Side-chain swaps in a minibinder against a Streptacidiphilus acyl carrier protein

Target, an acyl carrier protein from Streptacidiphilus: MHTAPWDQKFERTVRAALPYLEPDEPLLPATSLTDCGLDSMGMIQLTEVLERTYGVSFPPGTMPTTAFSSAGTLWGAVQTARVTQQLDAADGSGGRRSAGSAGGAAARAGHLAQPWLP

Starting binder, 72 residues: PSLEERLAEYEREQEEFAEELMRMYDRAKALRARGDDEEAERIYRELLEKGRRFHEEYNSEPLSELRRARRR

This is the structural model for those sequences.
Amino acid sequence: MHTAPWDQKFERTVRAALPYLEPDEPLLPATSLTDCGLDSMGMIQLTEVLERTYGVSFPPGTMPTTAFSSAGTLWGAVQTARVTQQLDAADGSGGRRSAGSAGGAAARAGHLAQPWLP
Amino acid sequence: PSLEERLAEYEREQEEFAEELMRMYDRAKALRARGDDEEAERIYRELLEKGRRFHEEYNSEPLSELRRARRR
Repeated sequence: MHTAPWDQKFERTVRAALPYLEPDEPLLPATSLTDCGLDSMGMIQLTEVLERTYGVSFPPGTMPTTAFSSAGTLWGAVQTARVTQQLDAADGSGGRRSAGSAGGAAARAGHLAQPWLP
Repeated sequence: PSLEERLAEYEREQEEFAEELMRMYDRAKALRARGDDEEAERIYRELLEKGRRFHEEYNSEPLSELRRARRR
């Protein structure tokens, strides 16, 4: 049994967007997300949920459709955004535990109506 | 047109549409970050409506299952 390179939050989030991935089928780094049913709206929704889940904001142009080619590619995009935000926080941008510095875009995004999310 | 041609056309159209939706999402986020919440909300609602219409148009055909079969 191999552990995934990602945590359970990522696993559950991605599986929810993949209607054709069977519950007993493993989500592997090479698993094609679009072959498992991810579509254009799914890509946007998945992006938004991942931003909220990890407290990141994906910079413009960093989420091309190829970022959703596989679970591994998508996890890489998440990790890149997390590292970038950790570097910004380490740059001494005031308030070491301020929710504003880590969740500014996420807090504002949470203000948007999202009828497809509970 | 052949099944393969229909799948290729769908995949191209979905890719182009996904890029459009992502640009709209990025614009809404940038507006939200600047405090222009009303315009950001308008773009977000437009994004949702465009996505809904595209989904209805293409999911009335079982192309997703054909892509899954091709995956194997």

The site centred on a helical stretch of the target from Ser40 to Glu51, flanked by Pro60, Met63, Thr65 and Phe68 and by loops carrying Tyr20 and Asp35. The binder's first helix made most of the contacts. All structures and binding effects described here were inferred by computation, not observed.

Step 1. Leucine in place of the binder's Met22 was predicted to impair binding. In the first helix, methionine had packed against target Ile44, Met63 and Phe68; with leucine, no reliable pose emerged. This hydrophobic patch may need the reach of a flexible, unbranched chain.

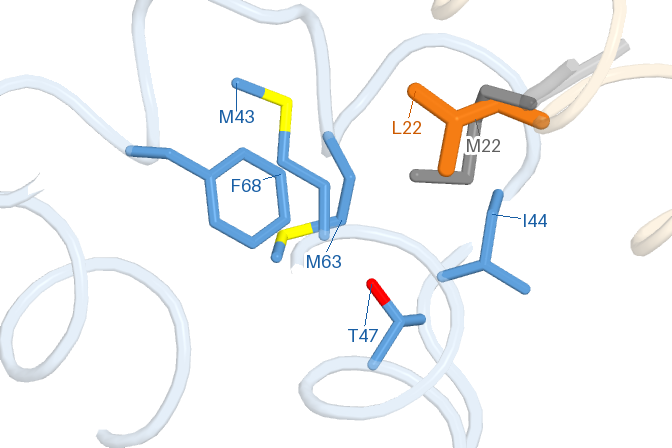
Leucine in place of Met22 near target Ile44, Met63 and Phe68, with the old side chain gray, the new one orange and target residues blue. The close-ups each come from a single predicted structure, whose polar contacts are dashed; the description keeps to bonds found in a majority of the models.

Step 2. Modelled binding was impaired by leucine in place of the binder's Tyr25. This first-helix tyrosine had lain against target Ile44, Thr47, Glu48 and Glu51 and hydrogen-bonded to Glu51. The variant could not be placed with confidence, perhaps because leucine offers neither a broad ring nor a hydroxyl.

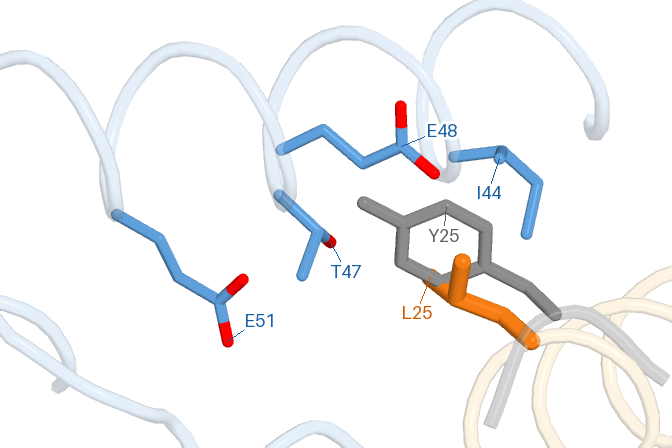
Leucine in place of Tyr25, with target Ile44, Thr47, Glu48 and Glu51.

Step 3. The next swap, leucine in place of Glu15 in the binder's first helix, was computed to stabilize the complex. Leucine gave up glutamate's hydrogen bond to target Thr65 but kept the packing. Binder Glu19 also came against Thr65, and Gln14 gained a hydrogen bond to the backbone of target Ser40. Nonpolar contact probably suited the threonine's methyl group, and the swap was carried forward.

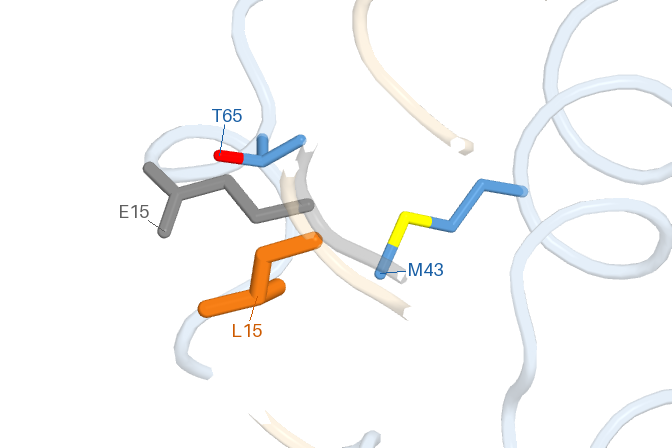
Leucine in place of Glu15, with target Met43 and Thr65.

Step 4. With isoleucine in place of the binder's Ala18, predicted binding fell far below that of the best design so far. Alanine had rested against target Ser40 from the first helix, and the variant yielded no dependable pose. A branched side chain probably did not fit there.

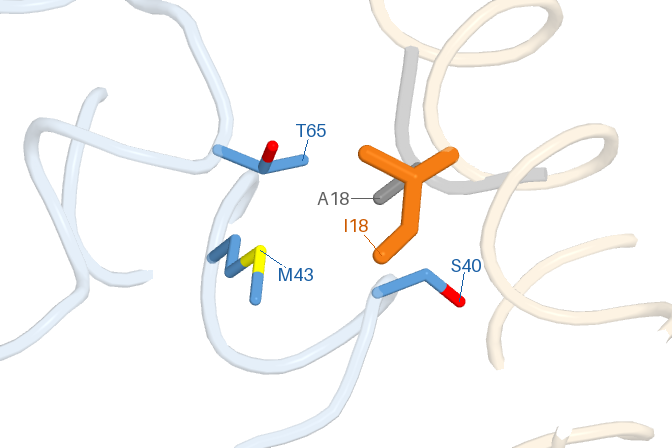
Isoleucine in place of Ala18, with target Ser40, Met43 and Thr65.

Step 5. Serine in place of the binder's Ala18 appeared in the model to weaken binding. It kept the packing on target Ser40 and added a hydrogen bond to it. However, binder Gln14 and Arg71 lost their hydrogen bonds to the backbone of target Ser40 and Asp35, and binder Leu21 left target Met41. Even a hydroxyl may have disturbed the close fit.

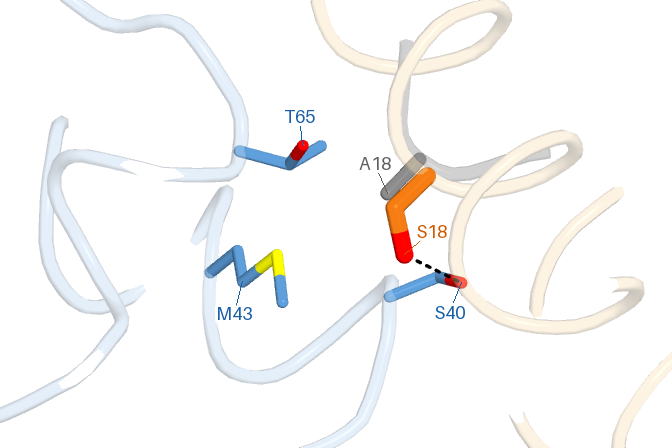
Serine in place of Ala18, with target Ser40, Met43 and Thr65.

Step 6. Predicted binding was preserved with lysine in place of Glu65 in the binder's third helix. Neither residue touched the target consistently, which probably explains why reversing the charge mattered little. The swap was not kept.

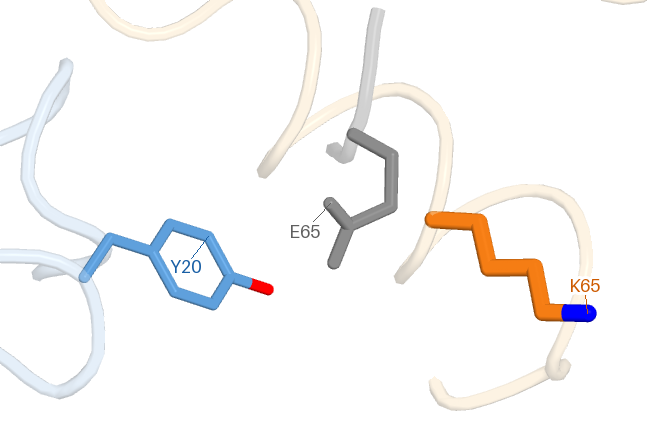
Lysine in place of Glu65, with target Tyr20.

Step 7. Methionine in place of the binder's Leu15 was computed to be roughly neutral. It kept leucine's contact with target Thr65 and also reached Met43, while binder Arg71 lost its backbone hydrogen bond to target Asp35. Either nonpolar chain seemed adequate, and leucine stayed.

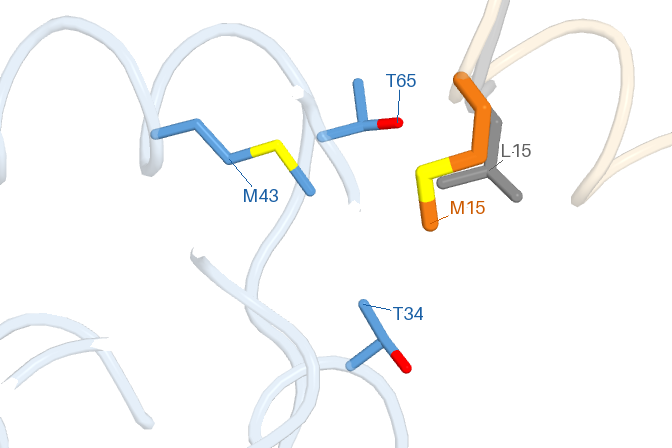
Methionine in place of Leu15, with target Thr34, Met43 and Thr65.

Step 8. With aspartate in place of Gln14 in the binder's first helix, the complex showed improved predicted binding. Like glutamine, aspartate packed against target Asp39 and Ser40 and hydrogen-bonded to Ser40's side chain and backbone, although a bond from the binder's own backbone was lost. Binder His55 gained contacts with target Asp39, Ser40 and Met41. Ser40 begins a helix, where free backbone NH groups may favor a short, negatively charged acceptor. The swap was retained.

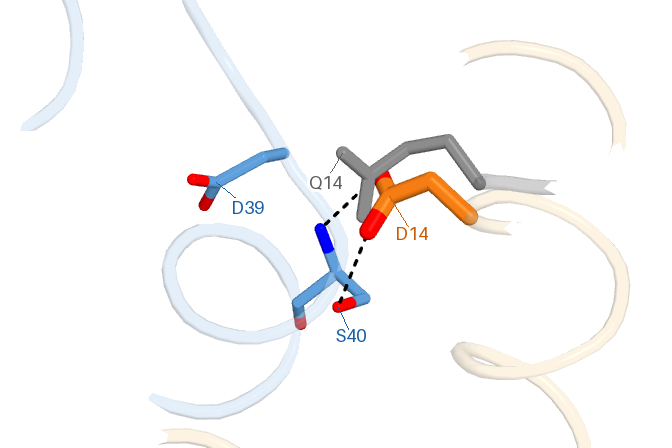
Aspartate in place of Gln14, with target Asp39 and Ser40.

Step 9. Tyrosine in place of His55 in the binder's second helix left modelled binding essentially unaffected. Histidine had packed against target Asp39 and Met41 and hydrogen-bonded to Ser40, whereas tyrosine only grazed Trp116. Those histidine contacts therefore seemed dispensable, but the swap was not adopted.

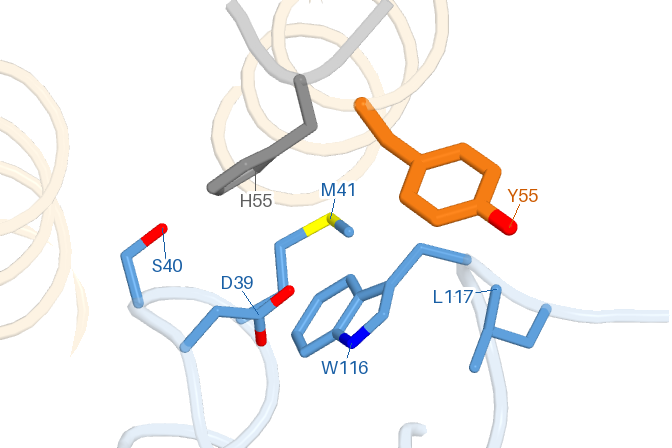
Tyrosine in place of His55, with target Asp39, Ser40, Met41 and Trp116.

Step 10. Computed binding was impaired when leucine in place of the binder's Tyr25 was tried on the best design so far. Leucine still touched target Ile44 and Thr47 but lost Glu48 and Glu51, including the hydrogen bond. Binder Lys29 also lost its hydrogen bond to target Ser57. The shorter chain apparently could not span both the hydrophobic and the acidic parts of this helix.

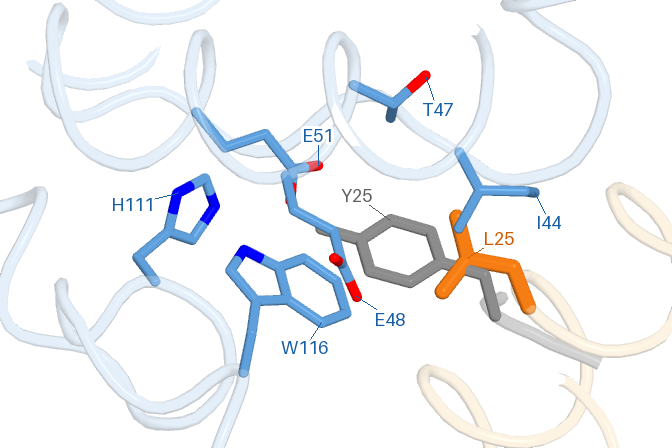
Leucine in place of Tyr25, with target Ile44, Thr47, Glu48 and Glu51.

Step 11. Valine in place of Asn59, in a loop of the binder, was predicted to stabilize binding. Neither residue made lasting contact with the target, while binder His55 lost its contacts with target Asp39 and Ser40, and binder Tyr44 left target Trp116. The contacts did not explain the gain. This variant became the best design so far.

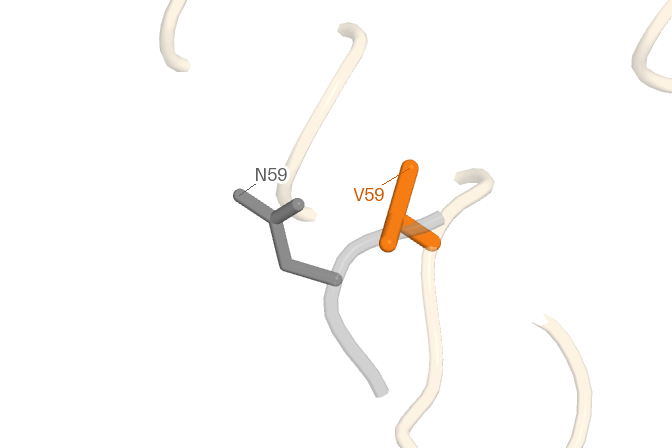
Valine in place of Asn59, with no target residue close enough to be drawn.

Step 12. After a second test of tyrosine in place of the binder's His55, the modelled complex showed about the same binding. Histidine by then had no steady partner on the target. Tyrosine reached target Pro118, while binder Arg67 lost contact with target Thr34 and Gly37. The position again seemed peripheral, and histidine stayed.

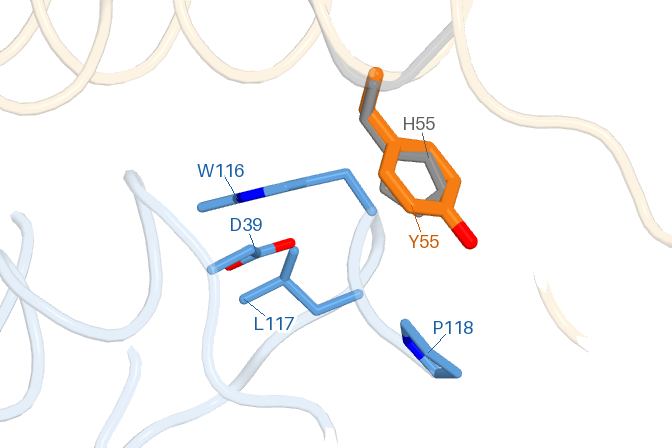
Tyrosine in place of His55, with the old binder laid onto the new pose, near target Asp39, Trp116, Leu117 and Pro118.

Step 13. Lysine in place of Leu47 in the binder's second helix appeared in the model to impair binding. Leucine had packed against target Met41 and Ile44. Lysine kept Ile44 and formed a salt bridge with target Glu48, but the pose shifted, and binder Leu21 lost target Ser40 and Met41. The new charge pair probably could not repay the lost hydrophobic packing.

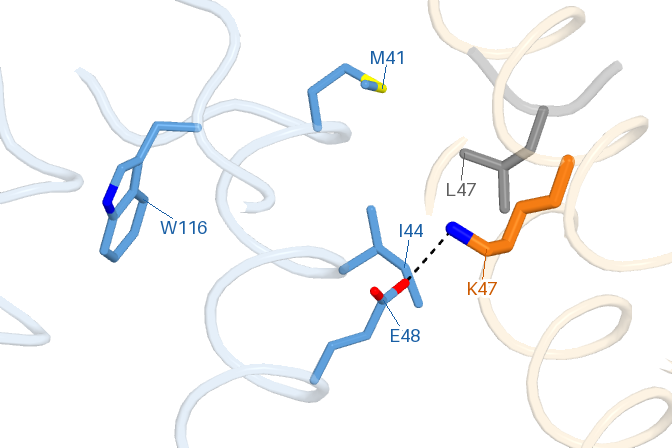
Lysine in place of Leu47, with target Met41, Ile44 and Glu48.

Step 14. Predicted binding was greatly impaired when leucine in place of the binder's Tyr25 was tested once more. Leucine touched target Thr47 and Glu48 but lost Ile44 and Glu51. Binder Lys29 no longer packed on target Glu51 or bonded to Ser57, and binder Leu21 left target Met41. New contacts with target Met43 and Gly61 did not compensate, suggesting that tyrosine also helped seat its neighbors.

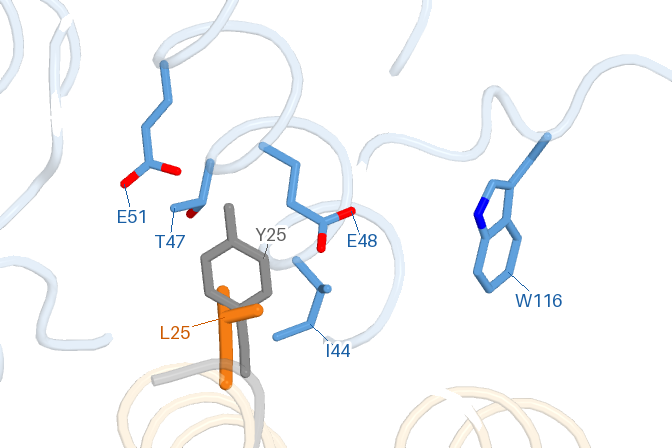
Leucine in place of Tyr25, with target Ile44, Thr47, Glu48 and Glu51.

Step 15. Leucine in place of Phe17 in the binder's first helix was computed to be about neutral. Phenylalanine had only brushed target Ser40, and leucine packed against it. An aromatic ring seemed unnecessary here, but the swap was not kept.

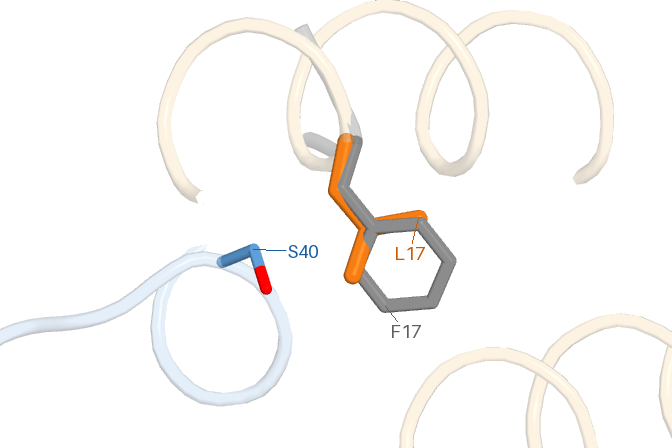
Leucine in place of Phe17, with target Ser40.

Step 16. With glutamine in place of the binder's Ala18, the complex showed much weaker predicted binding. Alanine's contact with target Ser40 gave way to an uncertain pose. Together with isoleucine and serine, this suggested too little room for anything larger than a methyl group.

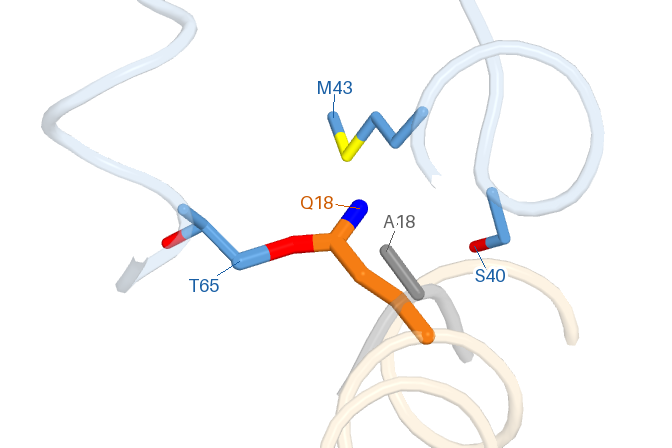
Glutamine in place of Ala18, with target Ser40, Met43 and Thr65.

The best design overall came from step 11 and carried leucine in place of Glu15, aspartate in place of Gln14 and valine in place of Asn59. It was predicted to bind far better than the starting binder, with a confidently modelled interface.

Final binder: PSLEERLAEYEREDLEFAEELMRMYDRAKALRARGDDEEAERIYRELLEKGRRFHEEYVSEPLSELRRARRR

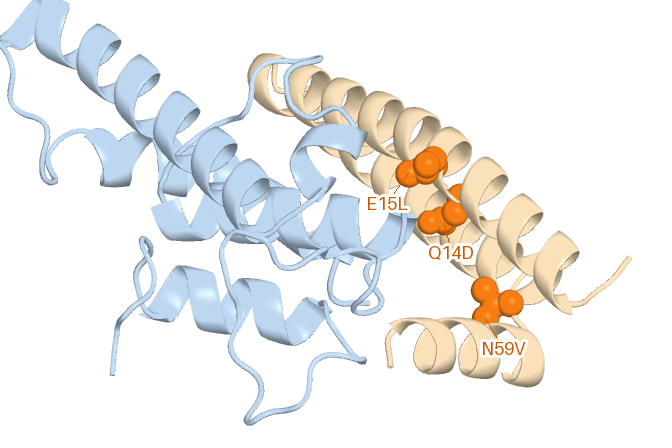
The whole final complex, with the target pale blue, the binder pale orange and side chains that differ from the start as orange spheres.

For this target, the predictions favored a hydrophobic centre with polar edges. Binder Leu21 and Leu47 covered target Met41 and Ile44, and binder Met22 reached Ile44, Met63 and Phe68. Tyrosine at binder position 25 spanned target Ile44 to Glu51 and supplied a hydrogen bond. Target Ser40 was best met by aspartate at position 14 and alanine at 18, and target Thr65 by leucine or methionine at 15. Valine at 59 was favored for unclear reasons. Binder Lys29 held target Glu51, Ser57 and Phe58, and binder Arg67, Arg68 and Arg71 held the loops around target Tyr20 and Asp35, though none of these four was varied.

The predictions disfavored enlarging binder Ala18, putting leucine at 22 or 25, and placing lysine at 47, while the swaps tried at 17, 55 and 65 mattered little. A new hydrogen bond or salt bridge did not help where it came at the cost of existing packing.